# Substitutions in a minibinder against bacterial flagellar protein FliJ

FliJ target sequence: MYKFSLESLLDHRKHLEENLDKELGRIKRALNIEVRRLERLTKNKKKCQQNLQKNQGDGRKINEIILCFNYLHKLSIDIDKQKKCLKNVEKEYEIKRSELIEAMKKRKTLDRLKEKEKKAFNYSEMKVEQEMMNEVAANQFNRKTS

Starting binder sequence: MSVSELSKKIYDVFQDAEELAEKIEDLEYKIEELGPDDNSPEYKELKEELKKLKKKLKKAMKRYLELQDELEEMKEKE

A model of the two together, with the target as the first chain:
């Protein structure tokens, strides 16, 4: 029966790869949330800009116009902050993605070694069985003189 | 013009607009306390000043929006 000498190391590398994959998934979901938040802020800014342009015309209370203007300024600041936040999460995603790729390479190296050793073992077993069958056939041929 | 210089300009224009808004609110309160009186020279003077300040505020808010558009265009190219 074939047993891989580095099976414990392979299991460890599989476990590390799985944990990195799960963490990458969490970061991807966080990234999607931050992207949607930026989209909402941008949409609200466009609405506020349109409302401010419309309300500059006449007849409106000045405090309502100023509230809209202050909100527009706050949205502009929040969008800049959100863009910086998104950039940082994108960096984290890229770093974790690179770590996963390296873990996958290391696990695949052991997978290949395991397959190579398994084939060598199976070939060795096949060769032994073939030689036993050749000896049996040779012995039977020598005895059969009838 | 750099992104840093444009950002400072935007902040300055926003501060100017806030100052104008405060002056306008103070002036509107003064006019309300005085009550409508088209024959009063003081009432007429305050109404003319209010009109000038509202025009300045409108101009500052327009300038703010223009500078914000310029900043967005600059950041997209970089």
């Amino acid at each position: 029966m074939y047993k891989f000498s580095l099976e414990s190391l392979l299991d460890h590398r599989k476990h590390l790869e799985e944990n990195l994959d799960k963490e990458l998934g969490r970061i991807k979901r966080a990234l999607n949330i931050e992207v949607r938040r930026l989209e909402r802020l941008t949409k609200n800014k466009k609405k506020c800009q349109q409302n401010l342009q419309k309300n500059q015309g006449d007849g409106r209370k000045i405090n309502e116009i100023i509230l809209c203007f202050n909100y527009l300024h706050k949205l502009s600041i929040d969008i800049d902050k959100q863009k910086k936040c998104l950039k940082n999460v994108e960096k984290e995603y890229e770093i974790k993605r690179s770590e996963l790729i390296e873990a996958m390479k290391k696990r695949k190296t052991l997978d290949r070694l395991k397959e190579k050793e398994k084939k060598a073992f199976n070939y060795s077993e096949m060769k032994v069985e073939q030689e036993m069958m050749n000896e049996v056939a040779a012995n039977q041929f020598n005895r059969k003189t009838s | 013009m750099s992104v840093s210089e444009l950002s400072k300009k935007i902040y300055d224009v926003f501060q100017d607009a806030e100052e104008l808004a405060e002056k306008i609110e103070d002036l509107e309160y003064k006019i309300e306390e005085l009550g409508p009186d088209d024959n009063s020279p003081e009432y007429k003077e305050l109404k003319e000043e209010l009109k000038k300040l509202k025009k300045k505020l409108k101009k500052a808010m327009k300038r703010y929006l223009e500078l914000q558009d310029e900043l967005e265009e600059m950041k997209e190219k970089e």

All structures and outcomes here are computed predictions of how the two chains meet, not measurements.

## 1. A21G and K58W

Binder Ala21, in helix 1, rests against target Ile66, and binder Lys58, in helix 2, against target Gln56. How does changing both compare with the starting baseline?

Result: The mutant ranks higher and becomes the baseline. Trp58 keeps the Gln56 contact, Gly21 only grazes Ile66, and binder Glu72 loses its salt bridge to target Lys45. Tryptophan's broad ring may help, but this pair cannot separate the substitutions.

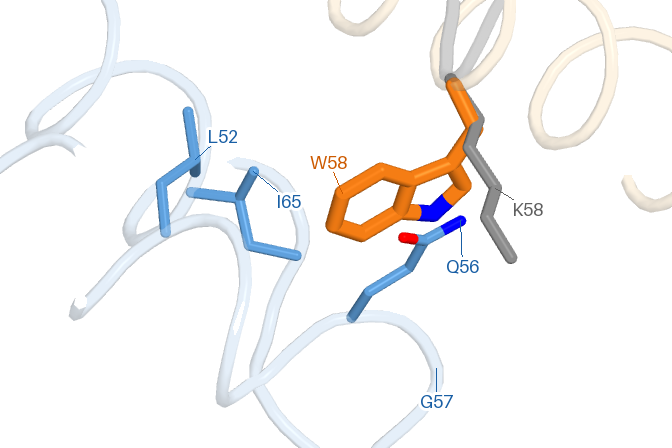
K58W near target Leu52, Gln56, Gly57 and Ile65, with the old side chain gray, the new one orange and target residues blue. Dashes in these pictures mark polar contacts in a single prediction; the description keeps to bonds found in a majority of the models.

## 2. K54I

Binder Lys54, in helix 2, makes no consistent contact with FliJ. What does isoleucine do here?

Result: Predicted affinity rises, and K54I is carried forward. Ile54 meets target Ile62, probably burying nonpolar surface that the flexible, charged lysine leaves exposed.

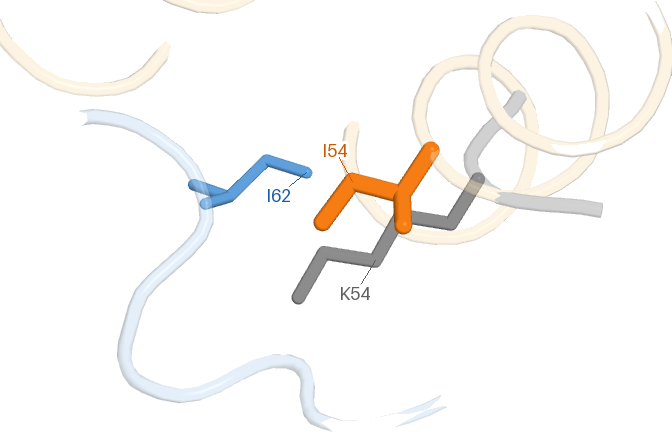
K54I beside target Ile62.

## 3. A17K

Binder Ala17, in helix 1, sits against target Phe69. How does lysine fare?

Result: The mutant ranks far lower and is dropped. The complex cannot be modelled reliably, but a long, charged side chain plausibly crowds the aromatic ring.

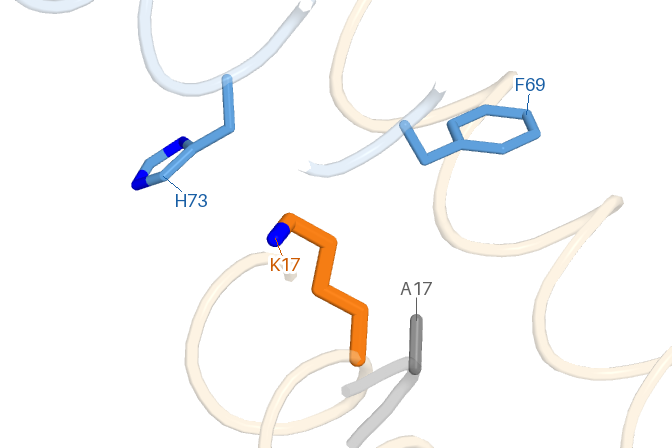
A17K with target Phe69 and His73.

## 4. Y64F and L65Q

In helix 2, binder Tyr64 contacts target Phe69, Leu72 and His73, hydrogen bonding to the histidine. Binder Leu65 brushes target Gln49 and Leu72. What happens when both change?

Result: Predicted affinity falls sharply, so the baseline stands. The binder's placement becomes uncertain. Phenylalanine lacks tyrosine's hydrogen-bonding hydroxyl and glutamine is more polar than leucine, so either could be responsible.

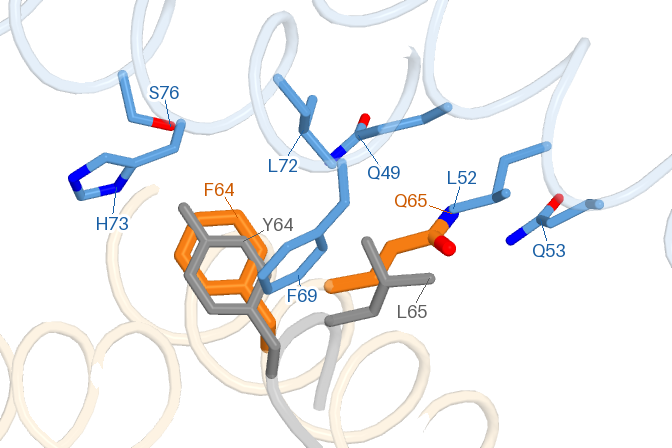
Y64F and L65Q among target Gln49, Phe69, Leu72 and His73.

## 5. E28Q, Y64I and Q68V

Binder Glu28 (helix 1) lightly touches target Ile62 and Asn63, binder Gln68 (helix 2) grazes target Lys45 and Ser76, and binder Tyr64 lies against target Phe69, Leu72 and His73. What does replacing all three do?

Result: The combination is expected to hurt badly and is discarded. No dependable arrangement emerges. Losing the tyrosine is a plausible cause, though its effect is not isolated.

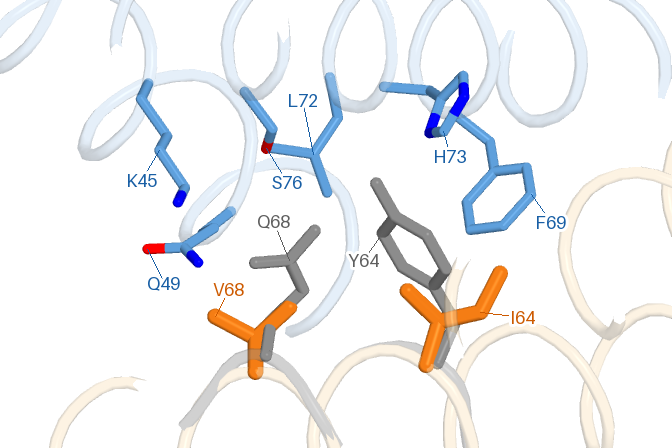
Y64I and Q68V, laid onto the baseline's pose, near target Lys45, Phe69, Leu72 and His73.

## 6. W58I

Binder Trp58 now spans target Asn55, Gln56, Gly57 and Ile65, where a helix meets a loop. How does isoleucine compare?

Result: This mutant ranks lower, and Trp58 stays. Ile58 only skims Gln56, suggesting that nonpolar character without the ring's breadth is insufficient.

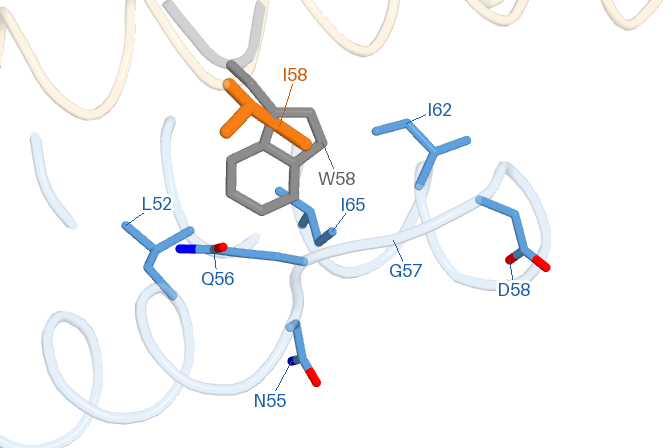
W58I near target Asn55, Gln56, Gly57 and Ile65.

## 7. Y64Q

Binder Tyr64 engages target Phe69, Leu72 and His73. What follows from glutamine here, with nothing else changed?

Result: Predicted affinity falls steeply, leaving the baseline unchanged. The model finds no convincing fit. Glutamine can form hydrogen bonds, but apparently cannot replace the combination of ring and hydroxyl.

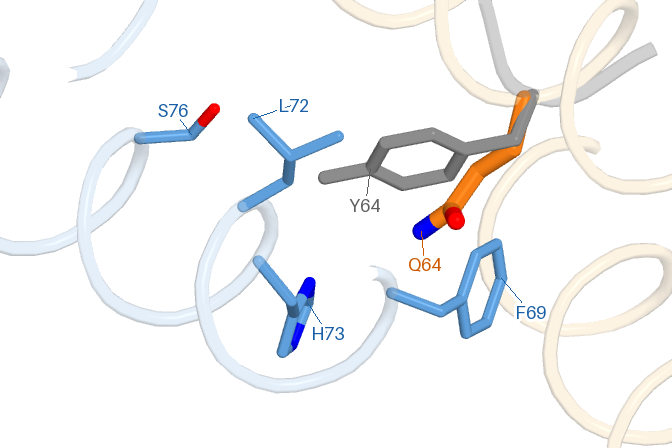
Y64Q facing target Phe69, Leu72 and His73.

## 8. E25M and Y64R

Binder Glu25, in helix 1, brushes target Asn63 and Ile66, while binder Tyr64 hydrogen bonds to target His73 beside Phe69 and Leu72. How do methionine and arginine fare?

Result: The pair ranks far lower and is set aside, with the docking left unresolved. Y64Q points to the lost tyrosine as a likely cause, although E25M may contribute.

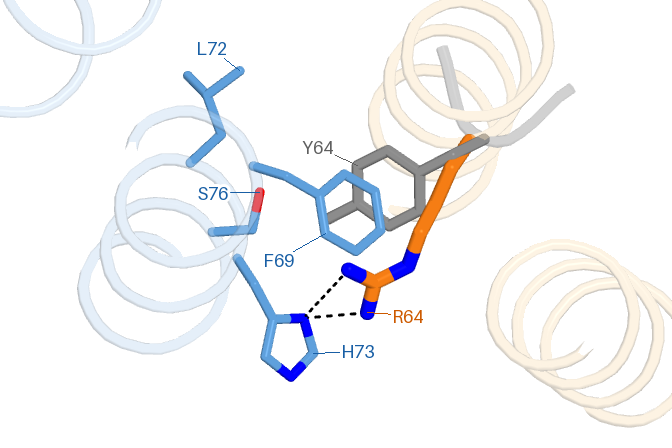
Y64R beside target Phe69, Leu72 and His73.

## 9. A17M

Binder Ala17 touches target Phe69. What about the long, nonpolar methionine?

Result: A17M is expected to hurt greatly and is not kept. The modelled complex is again unreliable. Since charged and nonpolar replacements both fare poorly, limited space is the likeliest explanation.

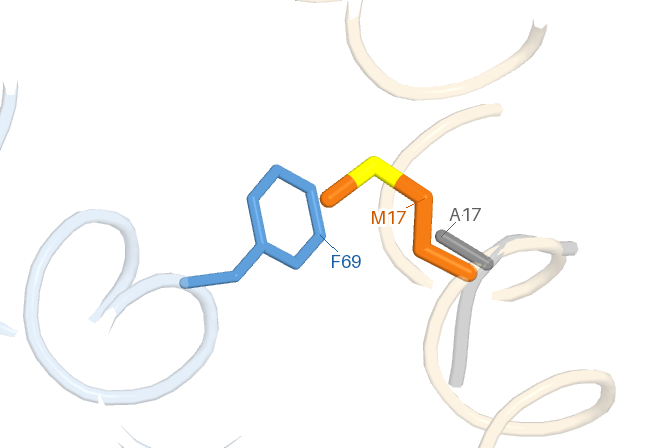
A17M, laid onto the baseline's pose, beside target Phe69.

## 10. W58D

Binder Trp58 covers target Asn55, Gln56, Gly57 and Ile65. What does aspartate do here?

Result: Predicted affinity falls, and the baseline holds. Like isoleucine, Asp58 retains only a faint contact with Gln56, so lost coverage probably matters more than charge.

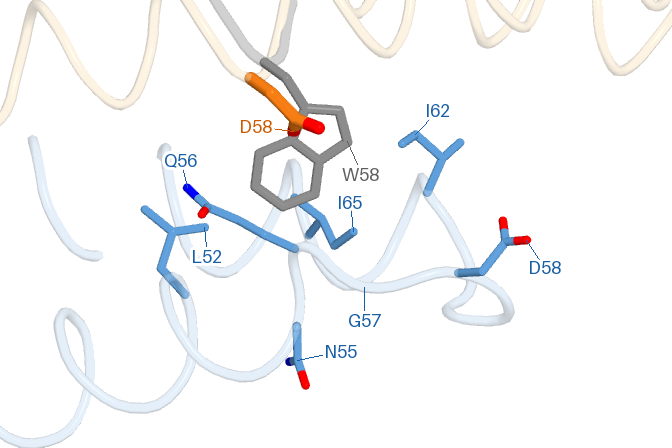
W58D near target Asn55, Gln56, Gly57 and Ile65.

## 11. Q68D

Binder Gln68 sits loosely by target Lys45 and Ser76. What is the effect of a shorter, acidic side chain?

Result: Q68D is expected to help and joins the baseline. Asp68 forms a salt bridge with target Lys45 and a hydrogen bond with target Gln49. Complementary charge likely explains the gain.

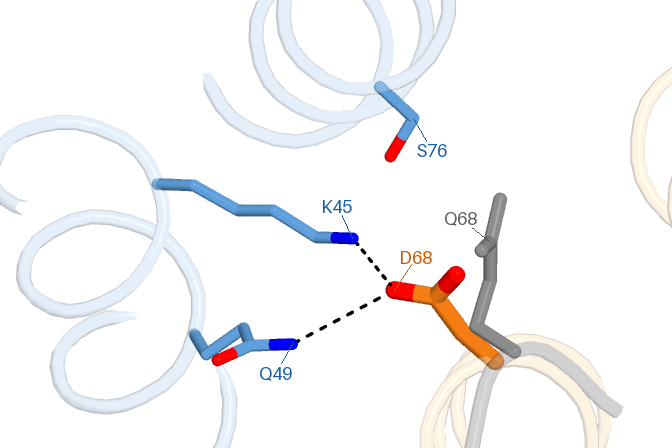
Q68D with target Lys45, Gln49 and Ser76.

## 12. E76D

Binder Glu76, late in helix 2, has no lasting contact with FliJ. Does shortening it matter?

Result: The mutant ranks about level with the baseline and is not adopted. Asp76 also stays clear of the target and keeps the same charge, which may explain the similarity.

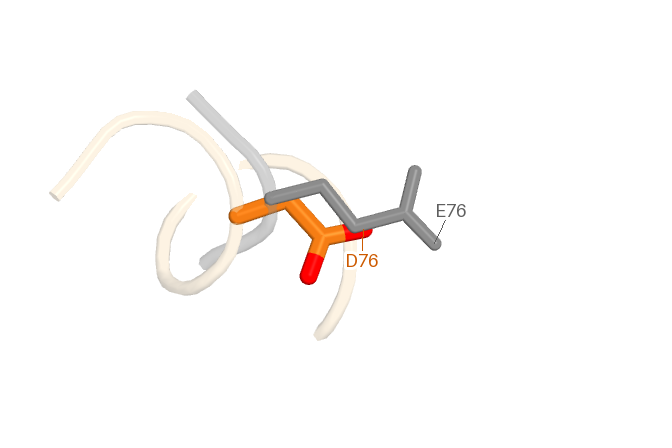
E76D, with no target residue close enough to draw.

## 13. I54V and D68N

Binder Ile54 contacts target Gly59 and Ile62, while binder Asp68 pairs with target Lys45 and Gln49. How do two close chemical relatives compare?

Result: The mutant ranks far lower, so both substitutions are dropped. Val54 keeps Ile62 but loses Gly59, and neutral Asn68 merely grazes target Lys45 and Ser76. Binder Leu57 leaves target Ile66, while binder Met61 and Leu65 gain target Leu52 and Gln49, respectively. The lost salt bridge is a likely factor, but the smaller valine may share the blame.

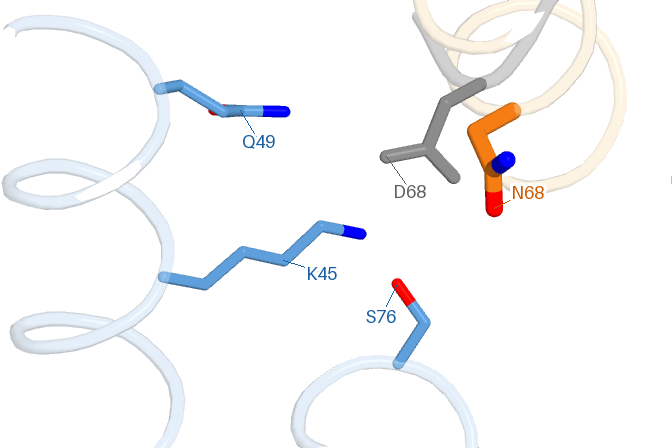
D68N near target Lys45, Gln49 and Ser76.

## 14. G21I

Binder Gly21 has only marginal contact with target Ile66. What does a branched side chain change?

Result: Predicted affinity is essentially unchanged, and Gly21 remains. Ile21 does settle against Ile66, so the contacts do not explain the flat outcome.

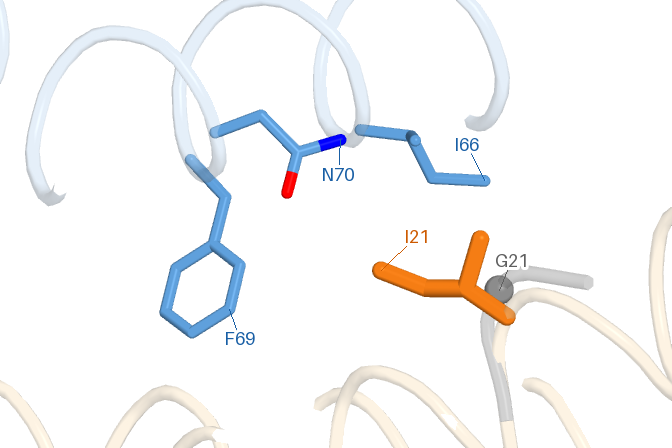
G21I near target Ile66, Phe69 and Asn70.

## 15. G21F, K62F and L65I

Binder Gly21 skims target Ile66. In helix 2, binder Lys62 brushes target Gln56, and binder Leu65 now rests on target Leu52. How does changing all three fare?

Result: Predicted affinity rises, making this mutant the baseline. Binder Phe21 covers target Ile62, Asn63 and Ile66; binder Phe62 meets target Gln53 and Gln56; and binder Ile65 contacts target Gln49 and Leu72.

Elsewhere, binder Asp68 and Asp69 gain hydrogen bonds to target Ser76 and Gln49, respectively. Binder Glu76 forms a salt bridge with target Lys83, while binder Leu57 loses target Ile66. Wider coverage may drive the gain, but no single substitution can take the credit.

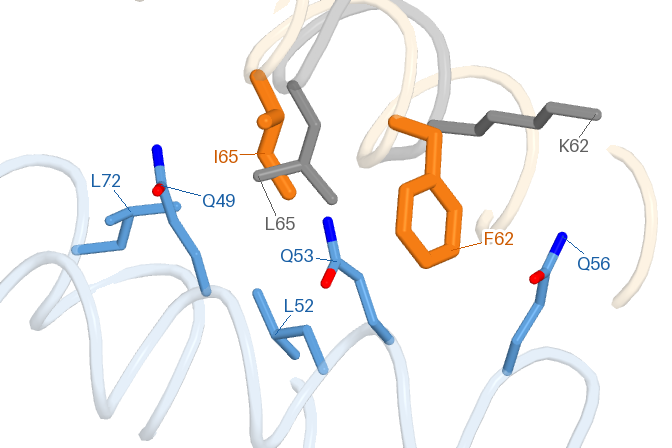
L65I and K62F with target Gln49, Gln53, Gln56 and Leu72.

## 16. W58K

Binder Trp58 now lies across target Leu52, Asn55, Gln56, Gly57 and Ile65, and hydrogen bonds to the backbone of target Asp58. What happens when the original lysine returns?

Result: The mutant ranks far lower, and Trp58 is retained. Binder Lys58 makes only a hydrogen bond to the target's Gln56 backbone, and binder Phe21 loses target Asn63. A slender chain apparently cannot replace the broad ring, which supports a role for K58W in the first mutant's gain.

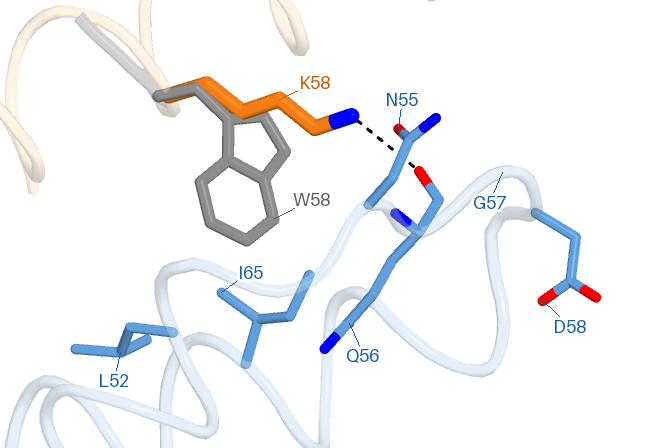
W58K near target Leu52, Asn55, Gln56, Gly57, Asp58 and Ile65.

## What does FliJ want from a binder?

Mutant 15 is the best overall, carrying A21F, K54I, K58W, K62F, L65I and Q68D. It ranks far higher than the start, with a confidently modelled interface.

Final binder sequence: MSVSELSKKIYDVFQDAEELFEKIEDLEYKIEELGPDDNSPEYKELKEELKKLIKKLWKAMFRYIELDDELEEMKEKE

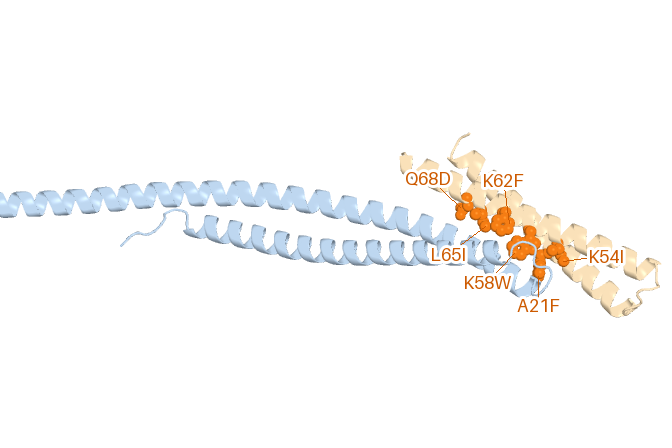
The final complex, with the target pale blue, the binder pale orange and side chains that differ from the start as orange spheres.

Around target Phe69 and His73, the predictions favor a small alanine at binder position 17 and a hydrogen-bonding tyrosine at 64. Binder Phe14 and Met61 also meet this patch but remain untested. Near the target's loop, they favor broad tryptophan at binder position 58 and nonpolar isoleucine at 54. Binder Phe21, Phe62 and Ile65 are supported only as a group.

Opposite target Lys45, the predictions favor an acidic side chain, aspartate, at binder position 68. Further modelled salt bridges link binder Glu72 and Glu76 to target Lys83, and binder Lys75 to target Asp80.

The changes to avoid, on these predictions, are lengthening binder Ala17, replacing binder Tyr64, shrinking binder Trp58 and, less certainly, neutralizing binder Asp68.